Designing a nanobody against a phosphotransferase system IIB component

The starting design is a 122-residue nanobody, modelled against a helix, loop and neighbouring strands of a phosphotransferase system IIB component from Bacillota.

Target: MRQSVGQIVQAVGGKENIIAATHCVTRLRFALKDEGKVDKEALENIDIVKGSFSVNGQFQVVIGQGLVDKVYNEMVEMTGIGRATKQDIKDAAEKN

Starting nanobody: QVQLVESGGGSVQAGGSLRLSCAASGSTSRISPMGWYRQAPGKQRELVAAITRRGTTNYADFVKGRFTISRDNAKNTVYLQMNSLKPEDTAVYYCKAKQRPRDMPYLLESYWGQGTQVTVSS

The two are predicted to dock like this:
């Protein structure tokens, strides 16, 4: 678990590239400073990653039901980025 | 559909080496990550190593440099060189591949091989 979470953070451009992050039932949702830093091939090579896409200024990583909560909790602990709501992510994406 | 066939498993004494191979056939376009998982009796299946078409590798922490994954893209074949084998490496080793569907959905499809037994005796 912890190794895969660290790999996700690296693949989205590192902690410094994350403006804010939240999750839904199946996906992590990121507002990123620069989506061009995303290494999509590295993401697809991570055990727990089932896909990824960009929509409405958010970069989203598909994890799947039942696991995404644990992944998000570990990521918040590891990076210290703070928990965010879906509105927080939308607001962050619009300002960037 | 993608079919995966593993080979190279067997029995070896601790400290020995084995080389696993996995060949993909069928509709193999847009396969990117290929890799190896293992499952010991009573345990959950776990990642060993994975590699992309560009050669980017991902190793589980327990590998600690003992295994090397490599890939021949022309043959759609992935290899796992296993050195310094330990009894705890005893498991069925499964090949896995992820493929992006042609109609561009955001979800990857996963395919598994039938598995090959690796047994390491002390």

Numbering runs sequentially along each chain, without an antibody scheme. The binder's CDR1 and CDR2 meet target Glu41, Glu44 and Asn45, its framework covers target Asp47, and CDR3 reaches along the strands to target Phe53. All structures and binding outcomes here are computer predictions, not laboratory measurements. Every substitution is in the binder, made on the baseline, meaning the best design so far.

Binder Tyr106 rests on target Phe53, while binder Leu108 lies against target Glu44 and Lys50, pairing backbones with the latter. Would Tyr106Asn with Leu108Phe bind better or worse? Neither: the prediction is about the same, and the baseline stays. Asn106 still meets target Phe53 and pairs backbones with target Ser52, while Phe108 adds target Gly51. Backbone pairing may make these positions forgiving.

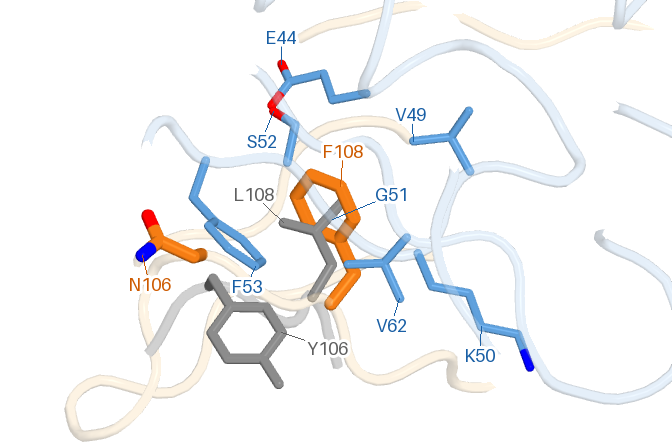
Leu108Phe and Tyr106Asn near target Glu44 and Lys50 to Phe53, with old side chains gray, new ones orange and target residues blue. In every panel, a dashed line is a polar contact in that particular model; the text counts only contacts that most of the models share.

Binder Thr52 hydrogen-bonds to target Glu41 and sits against target Asn45. What does Thr52Leu do to affinity? It is predicted to lower it sharply, leaving no reliable bound arrangement. Leucine is larger and lacks the hydroxyl, so crowding or the lost bond could be responsible.

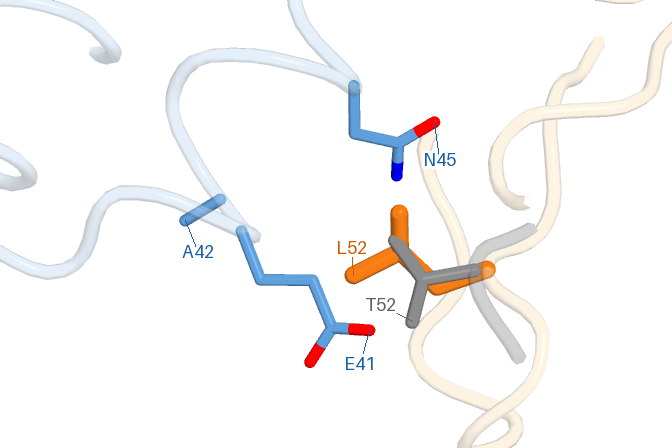
Thr52Leu beside target Glu41, Ala42 and Asn45.

Binder Ala50 grazes target Asn45, and binder Thr56 makes a backbone hydrogen bond with it. Is Ala50Thr with Thr56Ser worse than the baseline? Yes, its predicted binding is weaker. Thr50 gains a hydrogen bond to target Asn45, but Ser56 hardly reaches that residue, and binder Asn58 loses its bond to that residue's backbone. The new bond apparently fails to repay the losses.

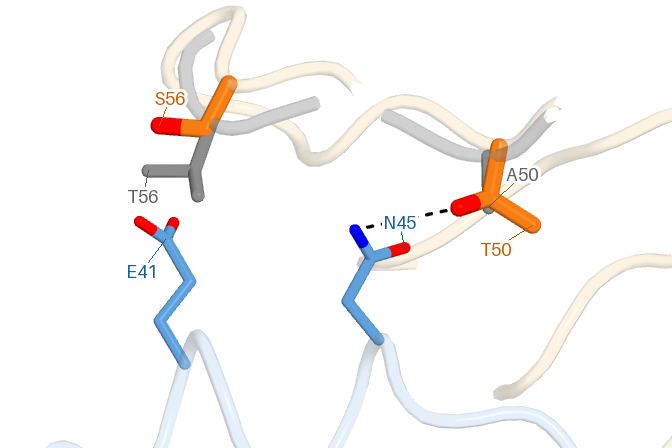
Thr56Ser and Ala50Thr beside target Glu41 and Asn45.

Binder Ile51 and Lys96 only brush target Asn45 and Asp47, respectively. Is Ile51Tyr with Lys96Leu a favourable change? No, the prediction is strongly unfavourable, with no dependable placement on the target. Such light contacts explain little. Tyrosine might disturb the nanobody's core, or a positive charge near target Asp47 might be missed.

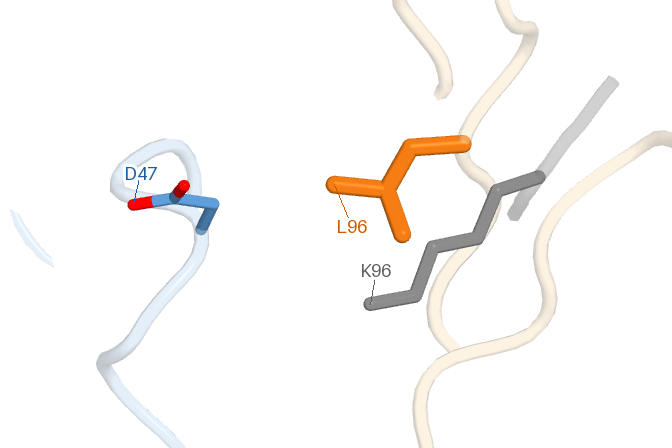
Lys96Leu beside target Asp47.

Thr52Lys replaces the threonine bonded to target Glu41 with a positive side chain. Does this design bind less well? Yes, far less well in the model, which cannot place it with confidence. Although lysine could complement glutamate, it fares like leucine, suggesting that this spot needs something small with a hydroxyl.

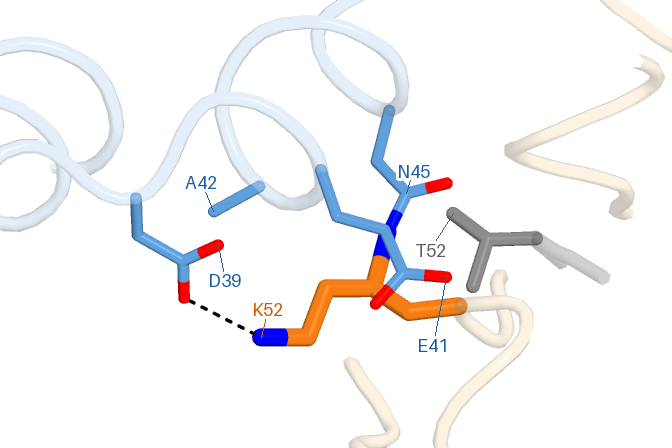
Thr52Lys beside target Asp39, Glu41, Ala42 and Asn45.

Leu108Trp enlarges the side chain lying against target Glu44 and Lys50. Would it bind better or worse? The computed result is about the same, so the baseline stands. Tryptophan keeps the backbone pairing and spreads onto target Leu43, Val49 and Gly51. There seems to be room here, but little reward for filling it.

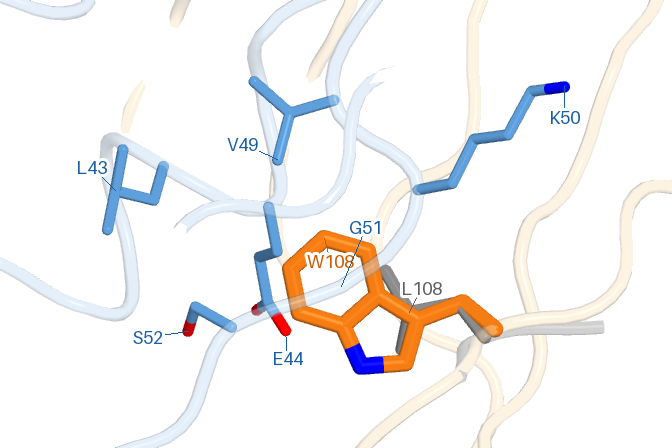
Leu108Trp beside target Leu43, Glu44 and Val49 to Ser52.

Leu108Phe now comes alone, replacing the same leucine over target Glu44 and Lys50. What happens to affinity? It is predicted to stay essentially unchanged, and leucine remains. The ring adds target Gly51 and the backbone pairing survives, again suggesting that leucine is already large enough.

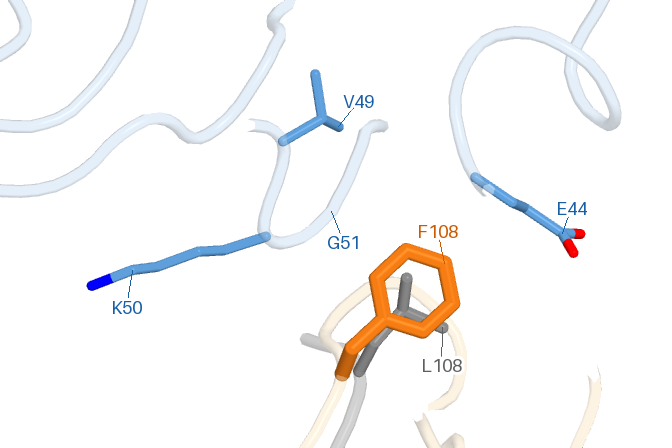
Leu108Phe beside target Glu44, Val49, Lys50 and Gly51.

Binder Pro101, in CDR3, has no lasting contact with the target. Is Pro101Leu worse at binding? No, it is predicted to be better and becomes the baseline. Leucine makes no lasting contact either. Elsewhere, binder Asp61 gains a hydrogen bond to target Gln3, and binder Arg100 no longer sits close to the like-charged target Lys40. That separation also occurred in designs that did not improve, so the cause is unclear; removing proline may let the loop settle differently.

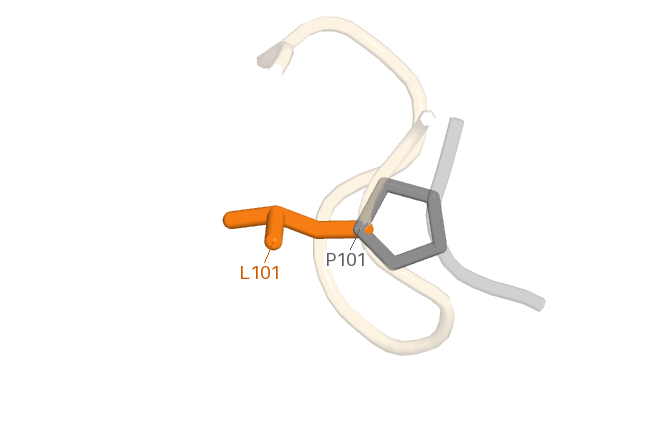
Pro101Leu, with no target residue near enough to draw.

Binder Ala50 skims target Asn45, and binder Leu108 covers target Glu44 and Lys50. Is Ala50Asp with Leu108Gly favourable? No, predicted binding is much poorer, and no convincing complex emerges. Aspartate brings negative charge toward an acidic patch, while glycine removes packing and loosens the backbone. Either could be responsible.

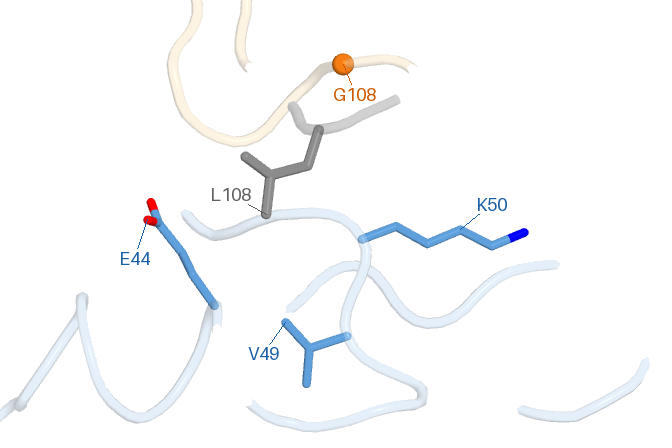
Leu108Gly, laid onto the earlier design's pose, beside target Glu44, Val49 and Lys50.

Binder Pro33 nestles against target Glu44 and Asn45, and binder Tyr59 makes a backbone hydrogen bond with target Gln3. Does Pro33Glu with Tyr59Asn bind less well? Yes, the predicted loss is large. Asn59 keeps the bond, but Glu33 scarcely meets its former partners. Repulsion from target Glu44 is plausible, though losing the tyrosine may also matter.

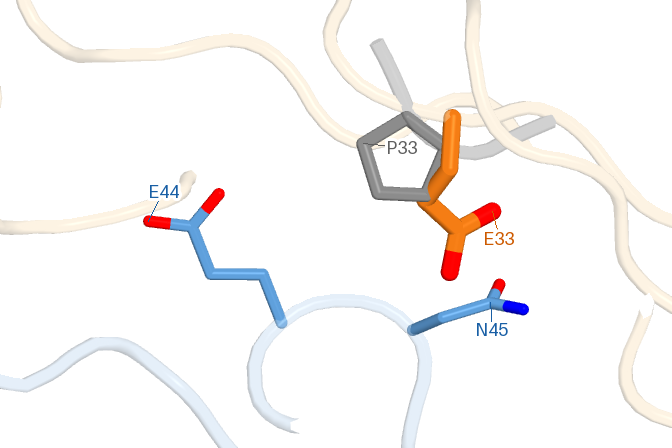
Pro33Glu beside target Glu44 and Asn45.

In this baseline, binder Arg54 leans on target Glu41. Would Arg54Asn bind better or worse? Neither, according to the model, so arginine stays. Asparagine keeps the contact and adds a hydrogen bond, suggesting that a neutral polar side chain serves as well as a positive one.

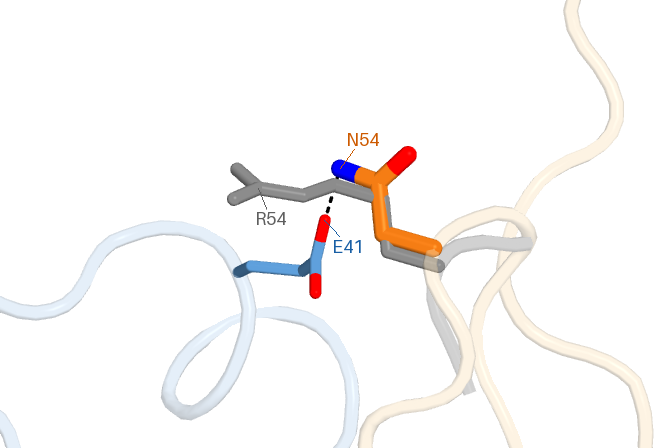
Arg54Asn beside target Glu41.

Binder Leu107 touches target Val62. What does Leu107Phe do to affinity? The model has it falling steeply. Phenylalanine still touches the valine, while binder Asp61 loses a hydrogen bond to target Gln3. These contacts hardly explain so large a drop; perhaps the rigid ring shifts how the nanobody sits.

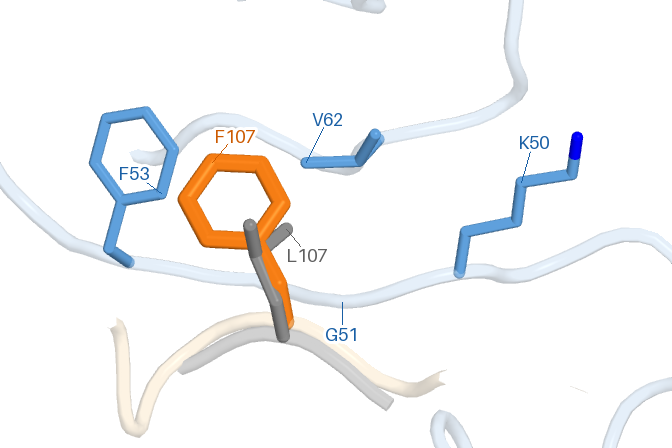
Leu107Phe beside target Lys50, Gly51, Phe53 and Val62.

Binder Asn58 hydrogen-bonds to target Gln7 and the backbone of target Asn45, while binder Leu108 lies on target Glu44 and Lys50. Is Asn58Asp with Leu108Phe worse? Yes, it is expected to bind more weakly. Asp58 keeps its bond to target Gln7 but loses the backbone one, and binder Tyr59 lets go of target Gln3. Since Leu108Phe alone was neutral on the earlier baseline, suspicion falls on aspartate, which cannot donate a hydrogen bond as asparagine does.

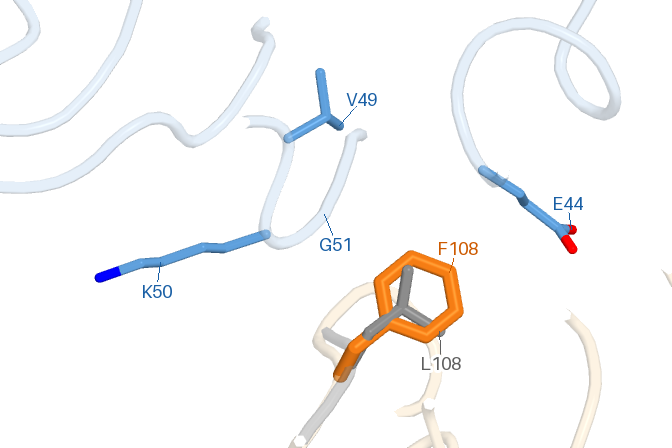
Leu108Phe beside target Glu44, Val49, Lys50 and Gly51.

Binder Lys98 hydrogen-bonds to the backbone of target Glu44, Ile46 and Val49. Is Lys98Tyr favourable? No, it is predicted to be very harmful, leaving the nanobody without a trustworthy position. Lysine's charged tip probably fits among the backbone carbonyls at the helix end in a way a bulky ring cannot.

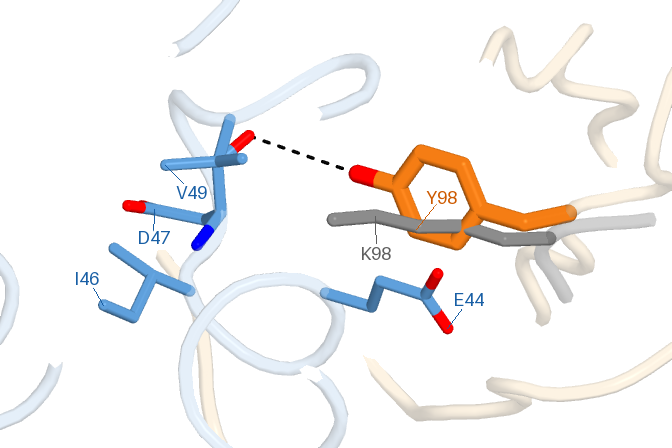
Lys98Tyr beside target Glu44, Ile46, Asp47 and Val49.

Binder Pro33 rests on target Glu44 and Asn45. Binder Thr56, in this baseline, hydrogen-bonds to target Glu41 and makes a backbone bond with target Asn45. Does Pro33Val with Thr56Ile bind less well? No, it binds better in the model, and both substitutions are carried forward. Val33 keeps proline's contacts, while Ile56 retains the backbone bond and lies against target Glu41 instead of bonding to it. Branched nonpolar side chains may fit this helix face well, but their contributions cannot be separated.

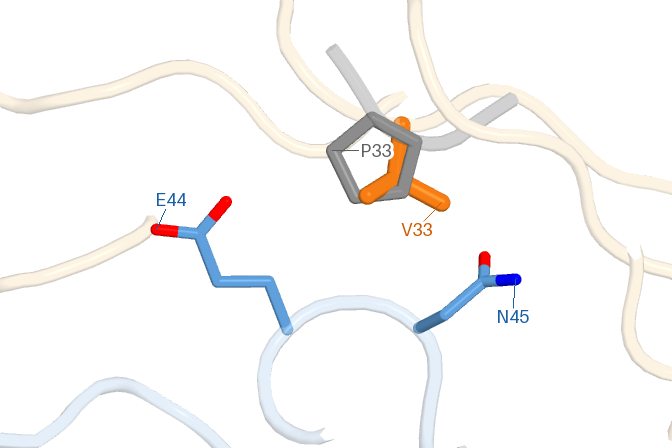
Pro33Val beside target Glu44 and Asn45.

Binder Ala50 only just reaches target Asn45, and binder Arg100 forms a salt bridge with target Glu44. Would Ala50Leu with Arg100Gln bind better or worse? Better, by prediction, and both are kept. Leu50 settles against target Asn45 and Ile46, while Gln100 and binder Ser32 hydrogen-bond to target Glu44. Some contacts go, including that of binder Leu107 with target Val62. Leucine may fill a gap while glutamine adequately replaces the salt bridge, though neither was tried alone.

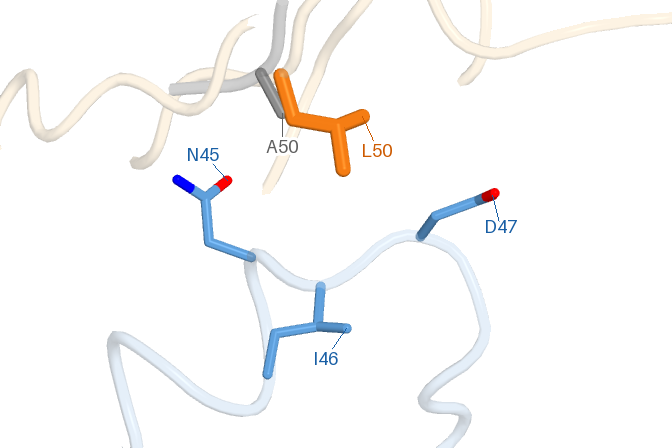
Ala50Leu beside target Asn45, Ile46 and Asp47.

This last design is the best overall, with a confidently modelled interface and far better predicted binding than the start. It carries Pro33Val, Ala50Leu, Thr56Ile, Arg100Gln and Pro101Leu.

Final nanobody: QVQLVESGGGSVQAGGSLRLSCAASGSTSRISVMGWYRQAPGKQRELVALITRRGITNYADFVKGRFTISRDNAKNTVYLQMNSLKPEDTAVYYCKAKQQLRDMPYLLESYWGQGTQVTVSS

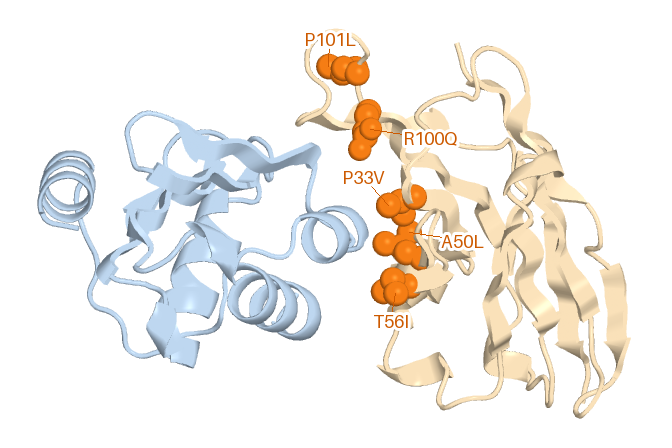
The final complex, with the target pale blue, the binder pale orange and side chains that differ from the start as orange spheres.

The predictions favor a binder that grips the target from Glu41 to Lys50 with well-placed hydrogen bonds. On the binder, that means Lys98 against the target backbone, a small hydroxyl-bearing Thr52 at target Glu41, and probably Asn58 at the backbone of target Asn45. Binder Tyr37 and Leu47 cover target Asp47, though neither was varied.

Around these, the predictions favor nonpolar valine, leucine and isoleucine at binder positions 33, 50 and 56, each gained as part of a pair, and leucine over proline at 101. Neutral polar side chains appear sufficient at 54 and 100, while 108 accepts leucine or an aromatic ring with its backbone paired to target Lys50. They disfavor longer side chains at 52, tyrosine at 98 and phenylalanine at 107. Acidic residues at 33, 50 and 58 also look best avoided near this acidic surface, although each was tried only alongside another substitution.